# Mutating a minibinder against a SET domain-containing protein

The target is a SET domain-containing protein from the Microgenomates group: MFFIPRDSFEILKTKKKGRGVFALQPIKSGTVIGEYSGKRLPYHKIDPQDYEYLMYLTDKVGIVADKTQIGVHLLNHSCDPNCTMDIKKISIKFVAIRDIQLHEELTISYRYPPQGTCTKCEHKCFCGSPKCLGTMHTPKDVYDL

The starting minibinder: QKKFAPFSMDSNGNFVNIPKDPEILLKILKSFNMSDEDLEEYGKKLFRHFGLTDEDFEEALKQ

Predicted starting complex, target first:
């Protein structure tokens, strides 16, 4: 679900990332973009087919977004994102962490687990940032485990 | 590009609200289509982070 006006953003098909969300007016840092909405289910009741849009709300409950709906689940990954997740006990909100210009794509970090040598990786990154890592996976040296 | 949901992490890069059930956690890790080597390396690191053992990880793989 978006909390910003419907006429303040657009959903466009991208060449390499599927659909993306783009600003139609400037968005200030600190703006709450929306909330991750969907079915709230215990993890054991979530089929692996639905993992594509799964967010982890608690240690027992996840949120599965409806891929047919318009919502913040449509934001693409960037290695230098302009939004972040603000995770509370009962909600996951997406928040702008810097000023977003007209026509700029709204992005988050997907923060996939690290990987070693990947010869068949399906998680290549096409965010276009000068800071792009070429992958959506978190670097091993940044992964705080 | 949107086949897999992002992991939940806080602003400090820490995993938050990850399932603590070893079998469910492993199913989610497998959904990233990682190599067997990466899965073993980072799956075990993730299990240890949440106080699970390498034996818990290996037992979950037998499922």
């Amino acid at each position: 679900m978006f909390f910003i006006p419907r006429d303040s953003f657009e959903i466009l098909k991208t060449k390499k990332k599927g659909r993306g969300v783009f600003a139609l007016q400037p968005i200030k840092s600190g703006t709450v973009i929306g909330e991750y909405s969907g079915k709230r289910l215990p993890y054991h009741k979530i089929d692996p087919q639905d993992y594509e849009y799964l967010m982890y709300l608690t240690d027992k409950v996840g949120i599965v977004a409806d891929k047919t709906q318009i919502g913040v689940h449509l934001l693409n990954h960037s290695c230098d994102p302009n939004c972040t997740m603000d995770i509370k006990k009962i909600s996951i909100k997406f928040v702008a962490i810097r000023d977003i210009q007209l026509h700029e794509e709204l992005t988050i970090s997907y923060r996939y687990p690290p990987q070693g040598t990947c010869t068949k990786c399906e998680h290549k990154c096409f965010c276009g940032s000068p800071k792009c890592l070429g992958t959506m996976h978190t670097p091993k040296d940044v992964y705080d485990l | 590009q949107k086949k897999f949901a992002p992991f939940s992490m806080d602003s400090n890069g820490n995993f938050v609200n990850i399932p603590k059930d070893p079998e469910i956690l492993l199913k989610i890790l497998k959904s990233f289509n990682m190599s067997d080597e990466d899965l073993e390396e980072y799956g075990k690191k993730l299990f240890r982070h949440f106080g699970l053992t390498d034996e818990d990880f290996e037992e979950a793989l037998k499922q």

Every structure and binding effect described here is computed, and none is measured.

## Aspartate in place of Phe7, methionine in place of Lys20

In the binder's opening loop, Phe7 rests against the target's Tyr56 and pairs backbones with its Tyr110, while Lys20 meets target Asp59. What happens when one position gains a charge and the other loses one?

The mutant is predicted to weaken binding, so the starting design remains the baseline. It cannot be placed reliably on the target, but aspartate is plausibly a poor substitute for aromatic packing.

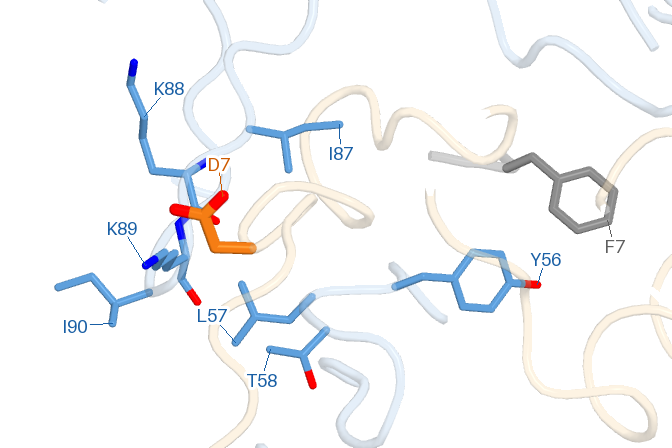
Aspartate (orange) in place of Phe7 (gray), overlaid on the baseline pose, with target Tyr56 and Ile87 (blue). Dashes in these pictures mark polar contacts in a single prediction; the text goes by what most predictions agree on, which may be fewer bonds.

## Proline in place of Phe4, lysine in place of Ala5, glutamine in place of Ser31, lysine in place of Asn33

Binder Phe4 touches target Tyr112 and His123, and Ala5 lies against target Tyr53 and Leu54. Around the end of the binder's first helix, Ser31 meets target Tyr51 and Asn33 hydrogen-bonds to target Glu122. How do a stiffer loop and three longer side chains fare?

They come out far ahead in the prediction and form the new baseline. Lys5 nestles among the target's Tyr36, Tyr53, Met55, His73 and Tyr110, hydrogen-bonding to Tyr110 and the His73 backbone. Binder Gln31 adds a hydrogen bond to the target's Glu52 backbone, Pro4 keeps a backbone bond to target Tyr112, and Lys33 lies against target Glu122.

Lys5 seems the likeliest contributor, since aromatic walls suit its carbon chain and polar partners suit its tip. With four simultaneous mutations, that remains an inference.

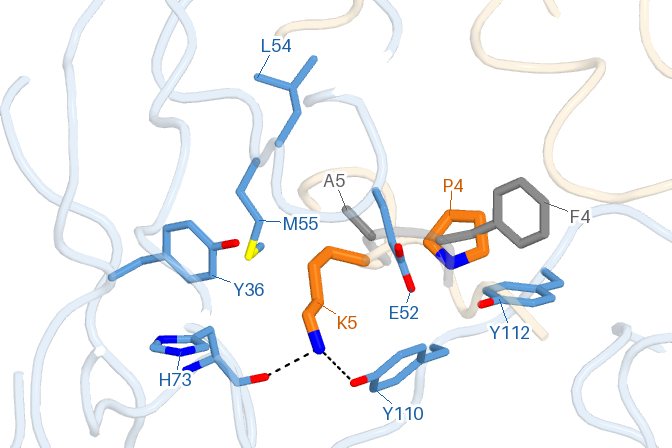
Lysine in place of Ala5 and proline in place of Phe4, with target Tyr36, His73, Tyr110 and Tyr112.

## Leucine in place of Lys3, leucine in place of Ile24

The binder's Lys3 bonds through its backbone to target Glu52, and Ile24, in the first helix, leans on target Tyr43 and His44. Does leucine suit these sites?

The pair is predicted to impair binding severely and is dropped. No dependable arrangement emerges, though lost charge near Glu52 or altered branching in the helix could matter.

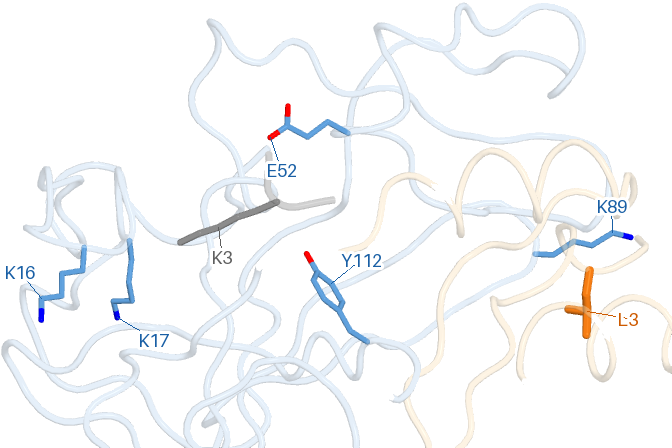
Leucine in place of Lys3, overlaid on the baseline pose, with target Glu52 and Tyr112.

## Glutamate in place of Lys2, leucine in place of Asn17, arginine in place of Lys27

Binder Lys2 touches target Glu52, and Lys27 grazes target Tyr51. The binder's loop residue Asn17 lies along target Tyr56 to Thr58, hydrogen-bonding to the Leu57 backbone. Which way does this combination go?

It falls far behind in the prediction, with its placement uncertain, and the baseline stays. Leucine cannot make asparagine's side-chain hydrogen bond, and glutamate may repel Glu52.

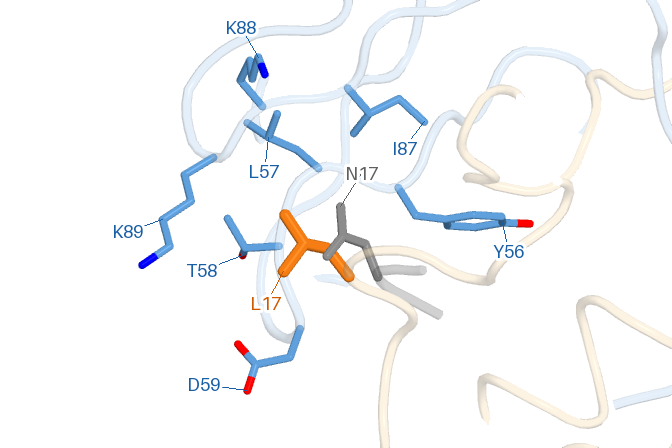
Leucine in place of Asn17, with target Tyr56, Leu57 and Thr58.

## Leucine in place of Pro4, leucine in place of Asn17, tyrosine in place of Lys20, arginine in place of Ile28

On the binder, Pro4 bonds to target Tyr112, Asn17 holds target Leu57, Lys20 forms a salt bridge with target Asp59, and Ile28 sits against target Tyr51 and Tyr56. What follows from moving a positive charge from loop to helix?

Predicted binding weakens sharply, and nothing is kept. Lacking a trustworthy structure, we can only suspect the lost polar links or a charge crowded against the tyrosines.

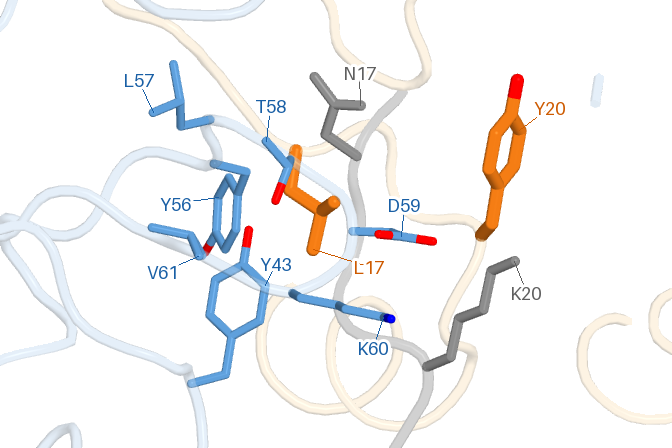
Leucine in place of Asn17 and tyrosine in place of Lys20, overlaid on the baseline pose, with target Leu57 and Asp59.

## Leucine in place of Gln1, serine in place of Lys3, isoleucine in place of Lys5, serine in place of Lys33

Binder Gln1 and Lys33 contact target Glu122, Lys3 bonds to target Glu52, and Lys5 fills the aromatic pocket. What does shedding three lysines do?

The mutant is predicted to impair binding greatly and is discarded. Its position is unresolved, but short, branched isoleucine presumably cannot reproduce the reach or hydrogen bonds of Lys5.

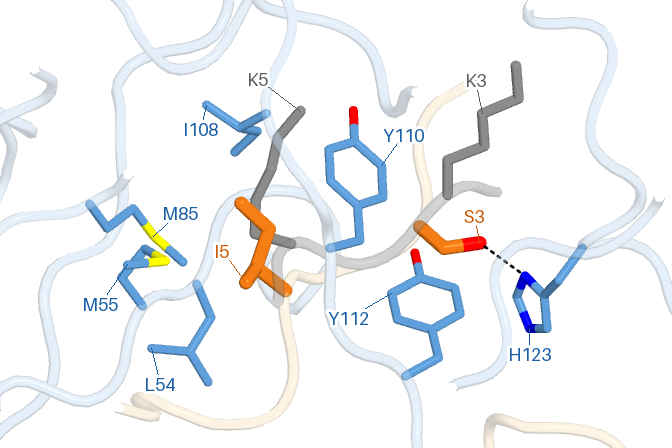
Isoleucine in place of Lys5 and serine in place of Lys3, with target Met55 and Tyr110.

## Methionine in place of Phe15, tyrosine in place of Phe32, glycine in place of Ser35, isoleucine in place of Tyr42

Binder Phe15 meets target Tyr143 and Leu145, Phe32 meets target Tyr112 and Pro113, and Ser35 brushes target Gln115. From the binder's second helix, Tyr42 covers target Pro114, Lys140 and Tyr143. How does reshaping these contacts play out?

It comes out far behind in the prediction, leaving the baseline intact. Removing two rings may cost packing, although no reliable complex is available to assign blame.

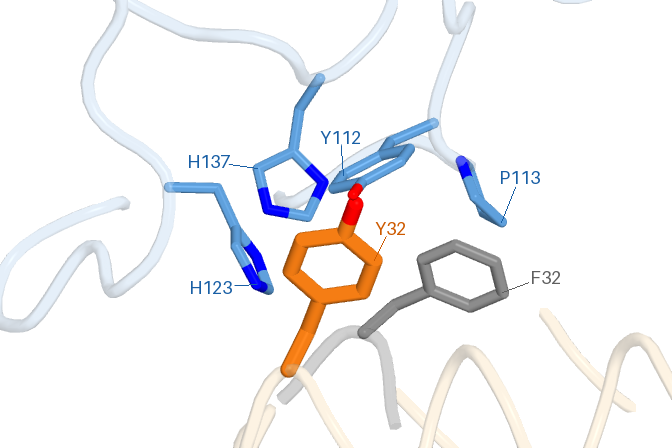
Tyrosine in place of Phe32, overlaid on the baseline pose, with target Tyr112 and Pro113.

## Isoleucine in place of Lys3, glutamate in place of Lys5, alanine in place of Asn17

Binder Lys3 and Lys5 both bond through their backbones to target Glu52, Lys5 also occupies the pocket, and Asn17 holds target Leu57. Will the pocket take the opposite charge?

Together these mutations are predicted to weaken binding drastically, and the baseline holds. No clear binding mode appears. Glutamate probably fails to replace a hydrogen-bond donor, and alanine removes another.

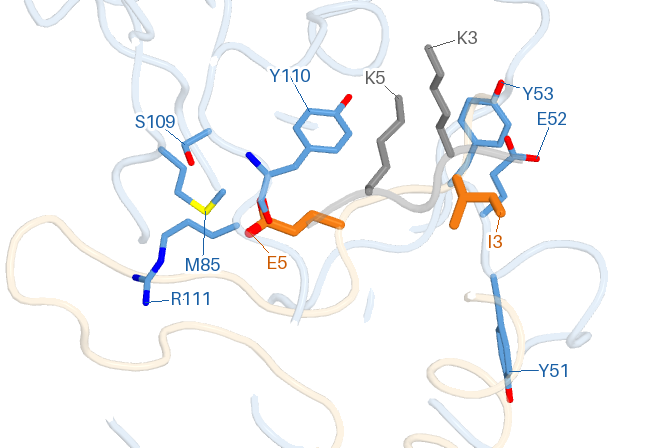
Glutamate in place of Lys5 and isoleucine in place of Lys3, overlaid on the baseline pose, with target Glu52 and Tyr110.

## Leucine in place of Phe15, isoleucine in place of Val16

In the binder's loop, Phe15 rests on target Tyr143 and Leu145, while Val16 only skims target Tyr56 and Ile87. What comes of shrinking one hydrophobic side chain and enlarging its neighbour?

The exchange is predicted to improve binding, and both mutations join the baseline. Leu15 keeps the same partners, and Ile16 now settles against Ile87, perhaps because its extra carbon closes a gap. Elsewhere, binder Glu41 gains a salt bridge to target Lys140, while binder Lys20 loses its own to target Asp59.

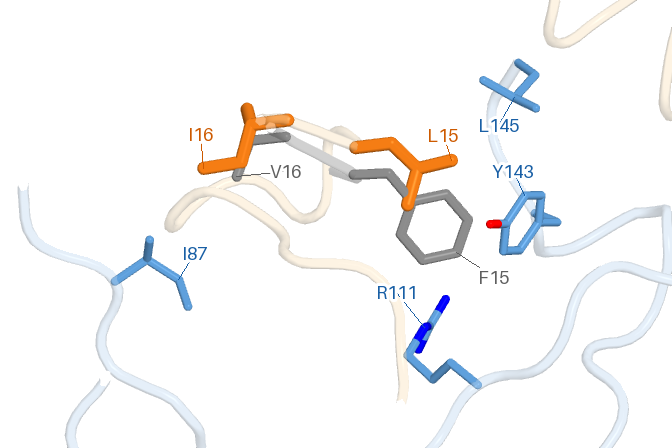
Leucine in place of Phe15 and isoleucine in place of Val16, with target Ile87, Tyr143 and Leu145.

## Glutamate in place of Ser11, tyrosine in place of Phe32, leucine in place of Phe50

Binder Ser11 and Phe50 have no lasting target contact. Phe32 lies against target Tyr112 and Pro113, its backbone bonded to target His123. Do mutations mostly outside the interface register?

This mutant comes out ahead in the prediction and becomes the baseline. Tyr32 retains those contacts and adds a bond from its backbone to target His137, while Glu11 and Leu50 find no steady partner. The added bond may help, but none of the three is tested alone. The earlier setback involving Tyr32 probably reflects its companion mutations.

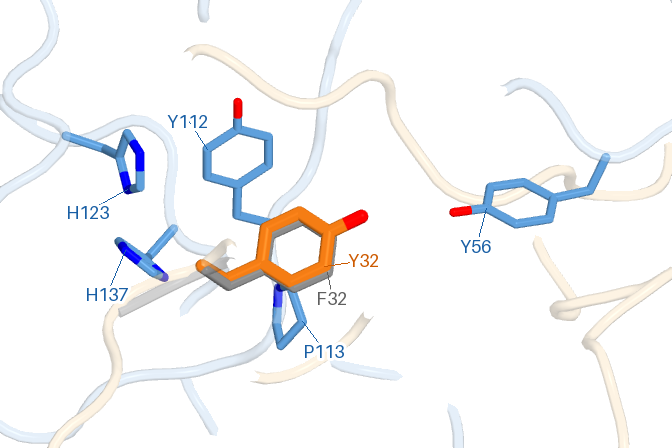
Tyrosine in place of Phe32, with target Tyr112, Pro113, His123 and His137.

## Leucine in place of Asn17, glutamine in place of Tyr32

Binder Asn17 now hydrogen-bonds to the backbones of target Tyr56 and Leu57, and Tyr32 covers target Tyr112 and Pro113. Can a polar site and an aromatic site trade character?

The trade is predicted to impair binding heavily and is set aside. The mutant has no convincing placement, plausibly because both the amide's hydrogen bonds and the ring's packing disappear.

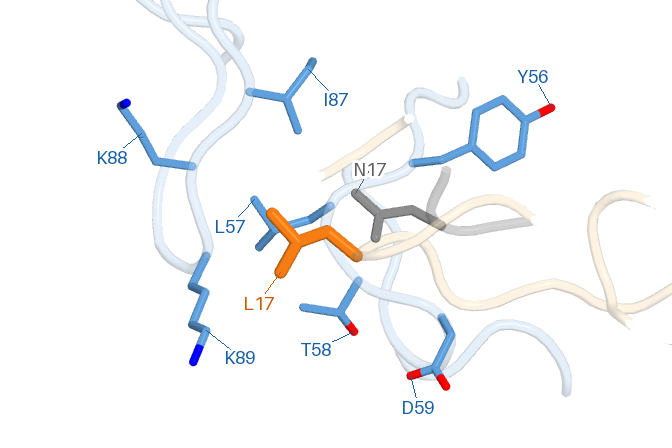
Leucine in place of Asn17, overlaid on the baseline pose, with target Tyr56 and Leu57.

## Glutamate in place of Lys5, isoleucine in place of Phe7, threonine in place of Ile24

The binder's Lys5 bonds to target His73 and Tyr110, Phe7 touches target Tyr56, and Ile24 touches target Tyr43 and His44. Where do a reversed charge and two smaller side chains lead?

They land far behind in the prediction, so the baseline continues. The geometry is uncertain, but a mismatched pocket charge and thinner hydrophobic contact are reasonable suspects.

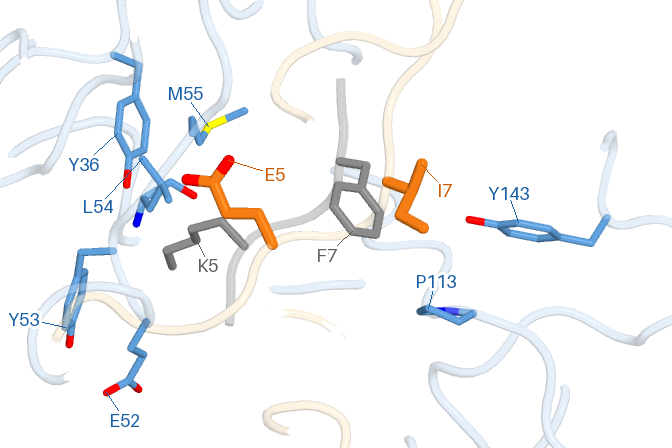
Glutamate in place of Lys5 and isoleucine in place of Phe7, overlaid on the baseline pose, with target Tyr36 and Tyr53.

## Phenylalanine in place of Gly13, phenylalanine in place of Asn17, serine in place of Gln31

Binder Gly13 has no regular partner, whereas Asn17 bonds to the target's backbone at Tyr56 and Leu57, and Gln31 does so at Glu52. What do two added rings bring?

Binding is predicted to weaken greatly, and the mutations are left behind. No well-defined complex results. Lost hydrogen bonds could be responsible, as could a loop deprived of glycine's flexibility.

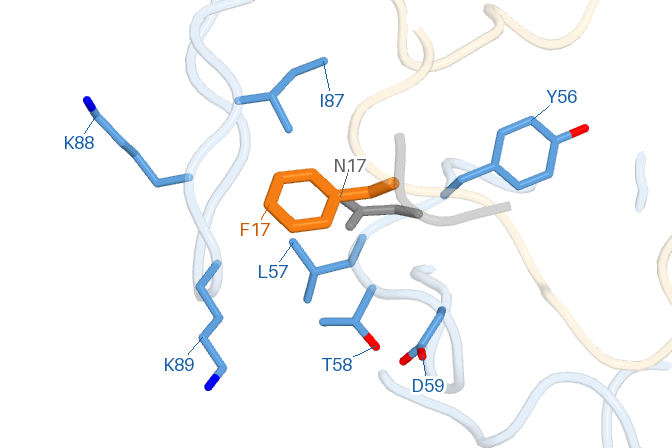
Phenylalanine in place of Asn17, with target Tyr56, Leu57 and Thr58.

## Alanine in place of Lys5, serine in place of Gln31, phenylalanine in place of Tyr32

Binder Lys5 fills the pocket, Gln31 contacts target Tyr51 and Glu52, and Tyr32 rests on target Tyr112 and Pro113. What if all three return to their starting identities?

The mutant comes out far behind in the prediction and is not retained. Ala5 sits outside the pocket, against target Leu54 and Tyr56. Ser31 scarcely reaches Tyr51, and Phe32 keeps its packing but loses the backbone bonds to target His123 and His137. The vacated pocket supports an anchoring role for Lys5 without isolating it.

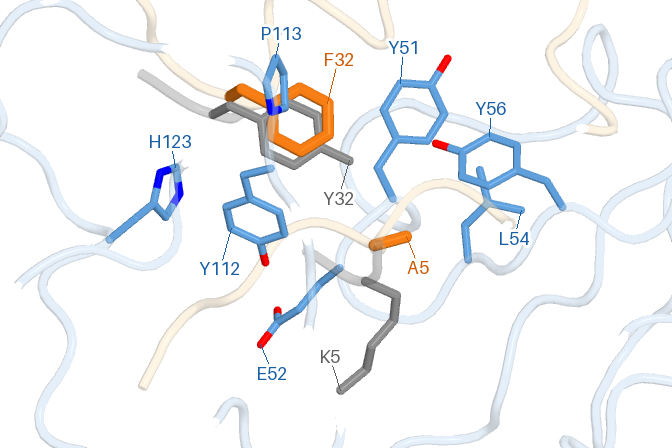
Alanine in place of Lys5 and phenylalanine in place of Tyr32, with target Leu54, Tyr56 and Tyr112.

## Serine in place of Lys2, glutamate in place of Ser8, serine in place of Leu15, serine in place of Lys45

Binder Lys2 touches target Glu52, and Ser8 bonds to the target's Tyr56 backbone beside Ile87. Binder Leu15 meets target Tyr143 and Leu145, the latter also grazed by binder Lys45. How does a more acidic binder do?

Predicted binding is badly impaired, with no settled orientation, and the baseline stands. Glutamate may crowd position 8, and serine offers little hydrophobic surface at position 15.

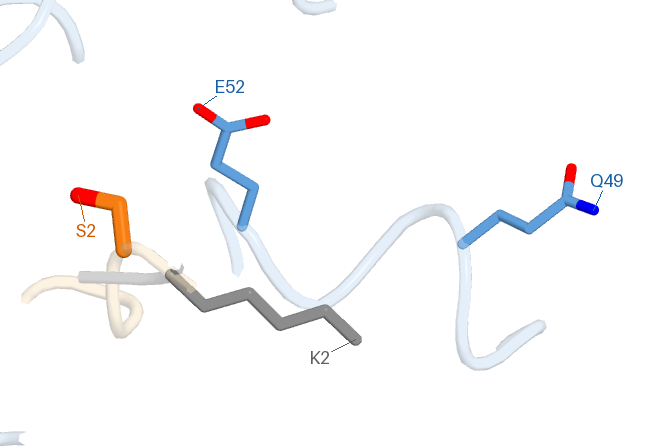
Serine in place of Lys2, with target Gln49 and Glu52.

## Asparagine in place of Met9, leucine in place of Lys27, threonine in place of Ile28

Binder Met9 lies along target Arg111. In the first helix, Lys27 and Ile28 share target Tyr51, and Ile28 also touches target Tyr56. Is hydrophobic surface worth exchanging for polar groups?

The mutant is predicted to weaken binding substantially and is passed over. Yet Asn9 gains a backbone hydrogen bond to Arg111, Thr28 bonds to Tyr56, and Leu27 still meets Tyr51. Those bonds may not repay the packing lost between position 28 and Tyr51, and between binder Lys5 and target Met55, though the contacts hardly explain so large a drop.

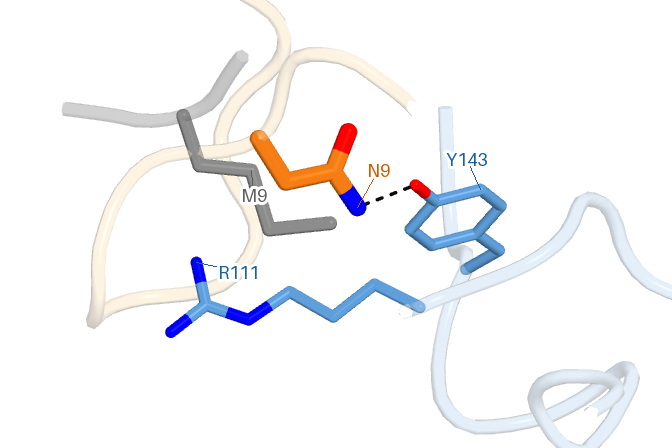
Asparagine in place of Met9, with target Arg111 and Tyr143.

## Aspartate in place of Ser8, phenylalanine in place of Leu15, threonine in place of Pro19, phenylalanine in place of Met34

Among the binder's loop residues, Ser8 bonds to target Tyr56, Leu15 touches target Tyr143 and Leu145, Pro19 meets target Tyr43 and Tyr56, and Met34 meets target Pro113. How do the loops respond?

The prediction puts this mutant far behind the baseline, which is kept. Its contacts cannot be trusted, but a charge at position 8 or the loss of proline's rigidity might unsettle the loop.

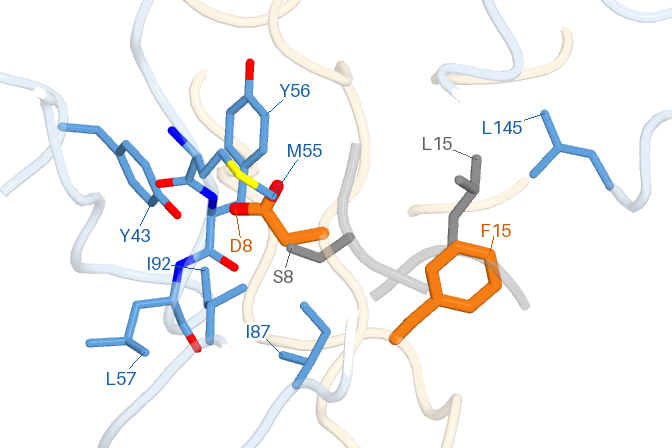
Aspartate in place of Ser8 and phenylalanine in place of Leu15, overlaid on the baseline pose, with target Tyr56, Ile87 and Leu145.

## Lysine in place of Ile24, tryptophan in place of Glu41, phenylalanine in place of Leu46

On the binder's helices, Ile24 contacts target Tyr43 and His44, Glu41 pairs with target Lys140, and Leu46 touches target Leu145. What is the effect of larger side chains here?

They are predicted to impair binding strongly, and none is adopted. With no secure placement to inspect, crowding and the lost salt bridge are only possible explanations.

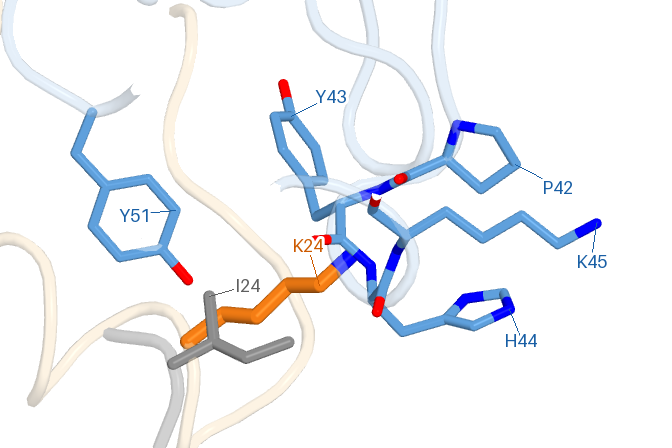
Lysine in place of Ile24, overlaid on the baseline pose, with target Tyr43 and His44.

## What does this target want from a binder?

The best design is the baseline completed by Glu11, Tyr32 and Leu50, which also carries Pro4, Lys5, Leu15, Ile16, Gln31 and Lys33. It comes out far ahead of the start in the prediction, with a confidently modelled interface.

Its sequence: QKKPKPFSMDENGNLINIPKDPEILLKILKQYKMSDEDLEEYGKKLFRHLGLTDEDFEEALKQ

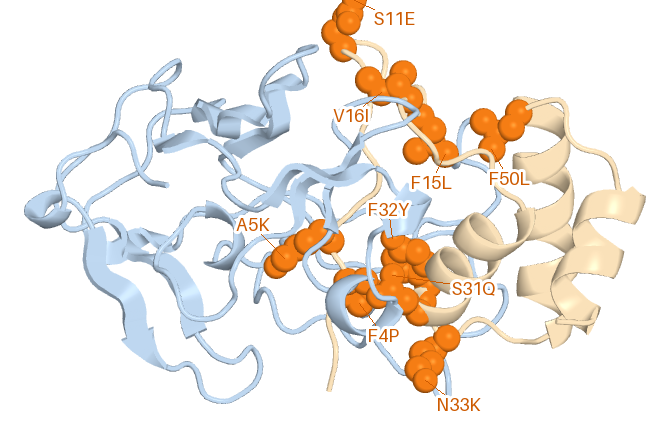
The final complex, with the target pale blue, the binder pale orange and side chains that differ from the start as orange spheres.

The predictions favor a lysine at binder position 5, long enough to enter the target's pocket of Tyr36, Tyr53, Met55, His73 and Tyr110 and donate hydrogen bonds there. They also favor neutral polar side chains that bond to the target's backbone, as binder Ser8, Asn17 and Gln31 do.

Around these, they favor fitted hydrophobic contacts. Binder Phe7, Pro19, Ile24 and Ile28 cover the target's Tyr43, Tyr51 and Tyr56, and binder Ile16 reaches target Ile87. An aromatic ring at binder position 32 meets target Tyr112 and Pro113, while binder Leu15, Tyr42 and Leu46 gather around target Tyr143 and Leu145.

The predictions disfavor mutants that shorten Lys5 or reverse its charge, make position 17 nonpolar, put an acid at position 8, or bring polar groups to positions 7, 15, 24 and 28. Because every mutant combines several mutations, each single-position preference remains an inference.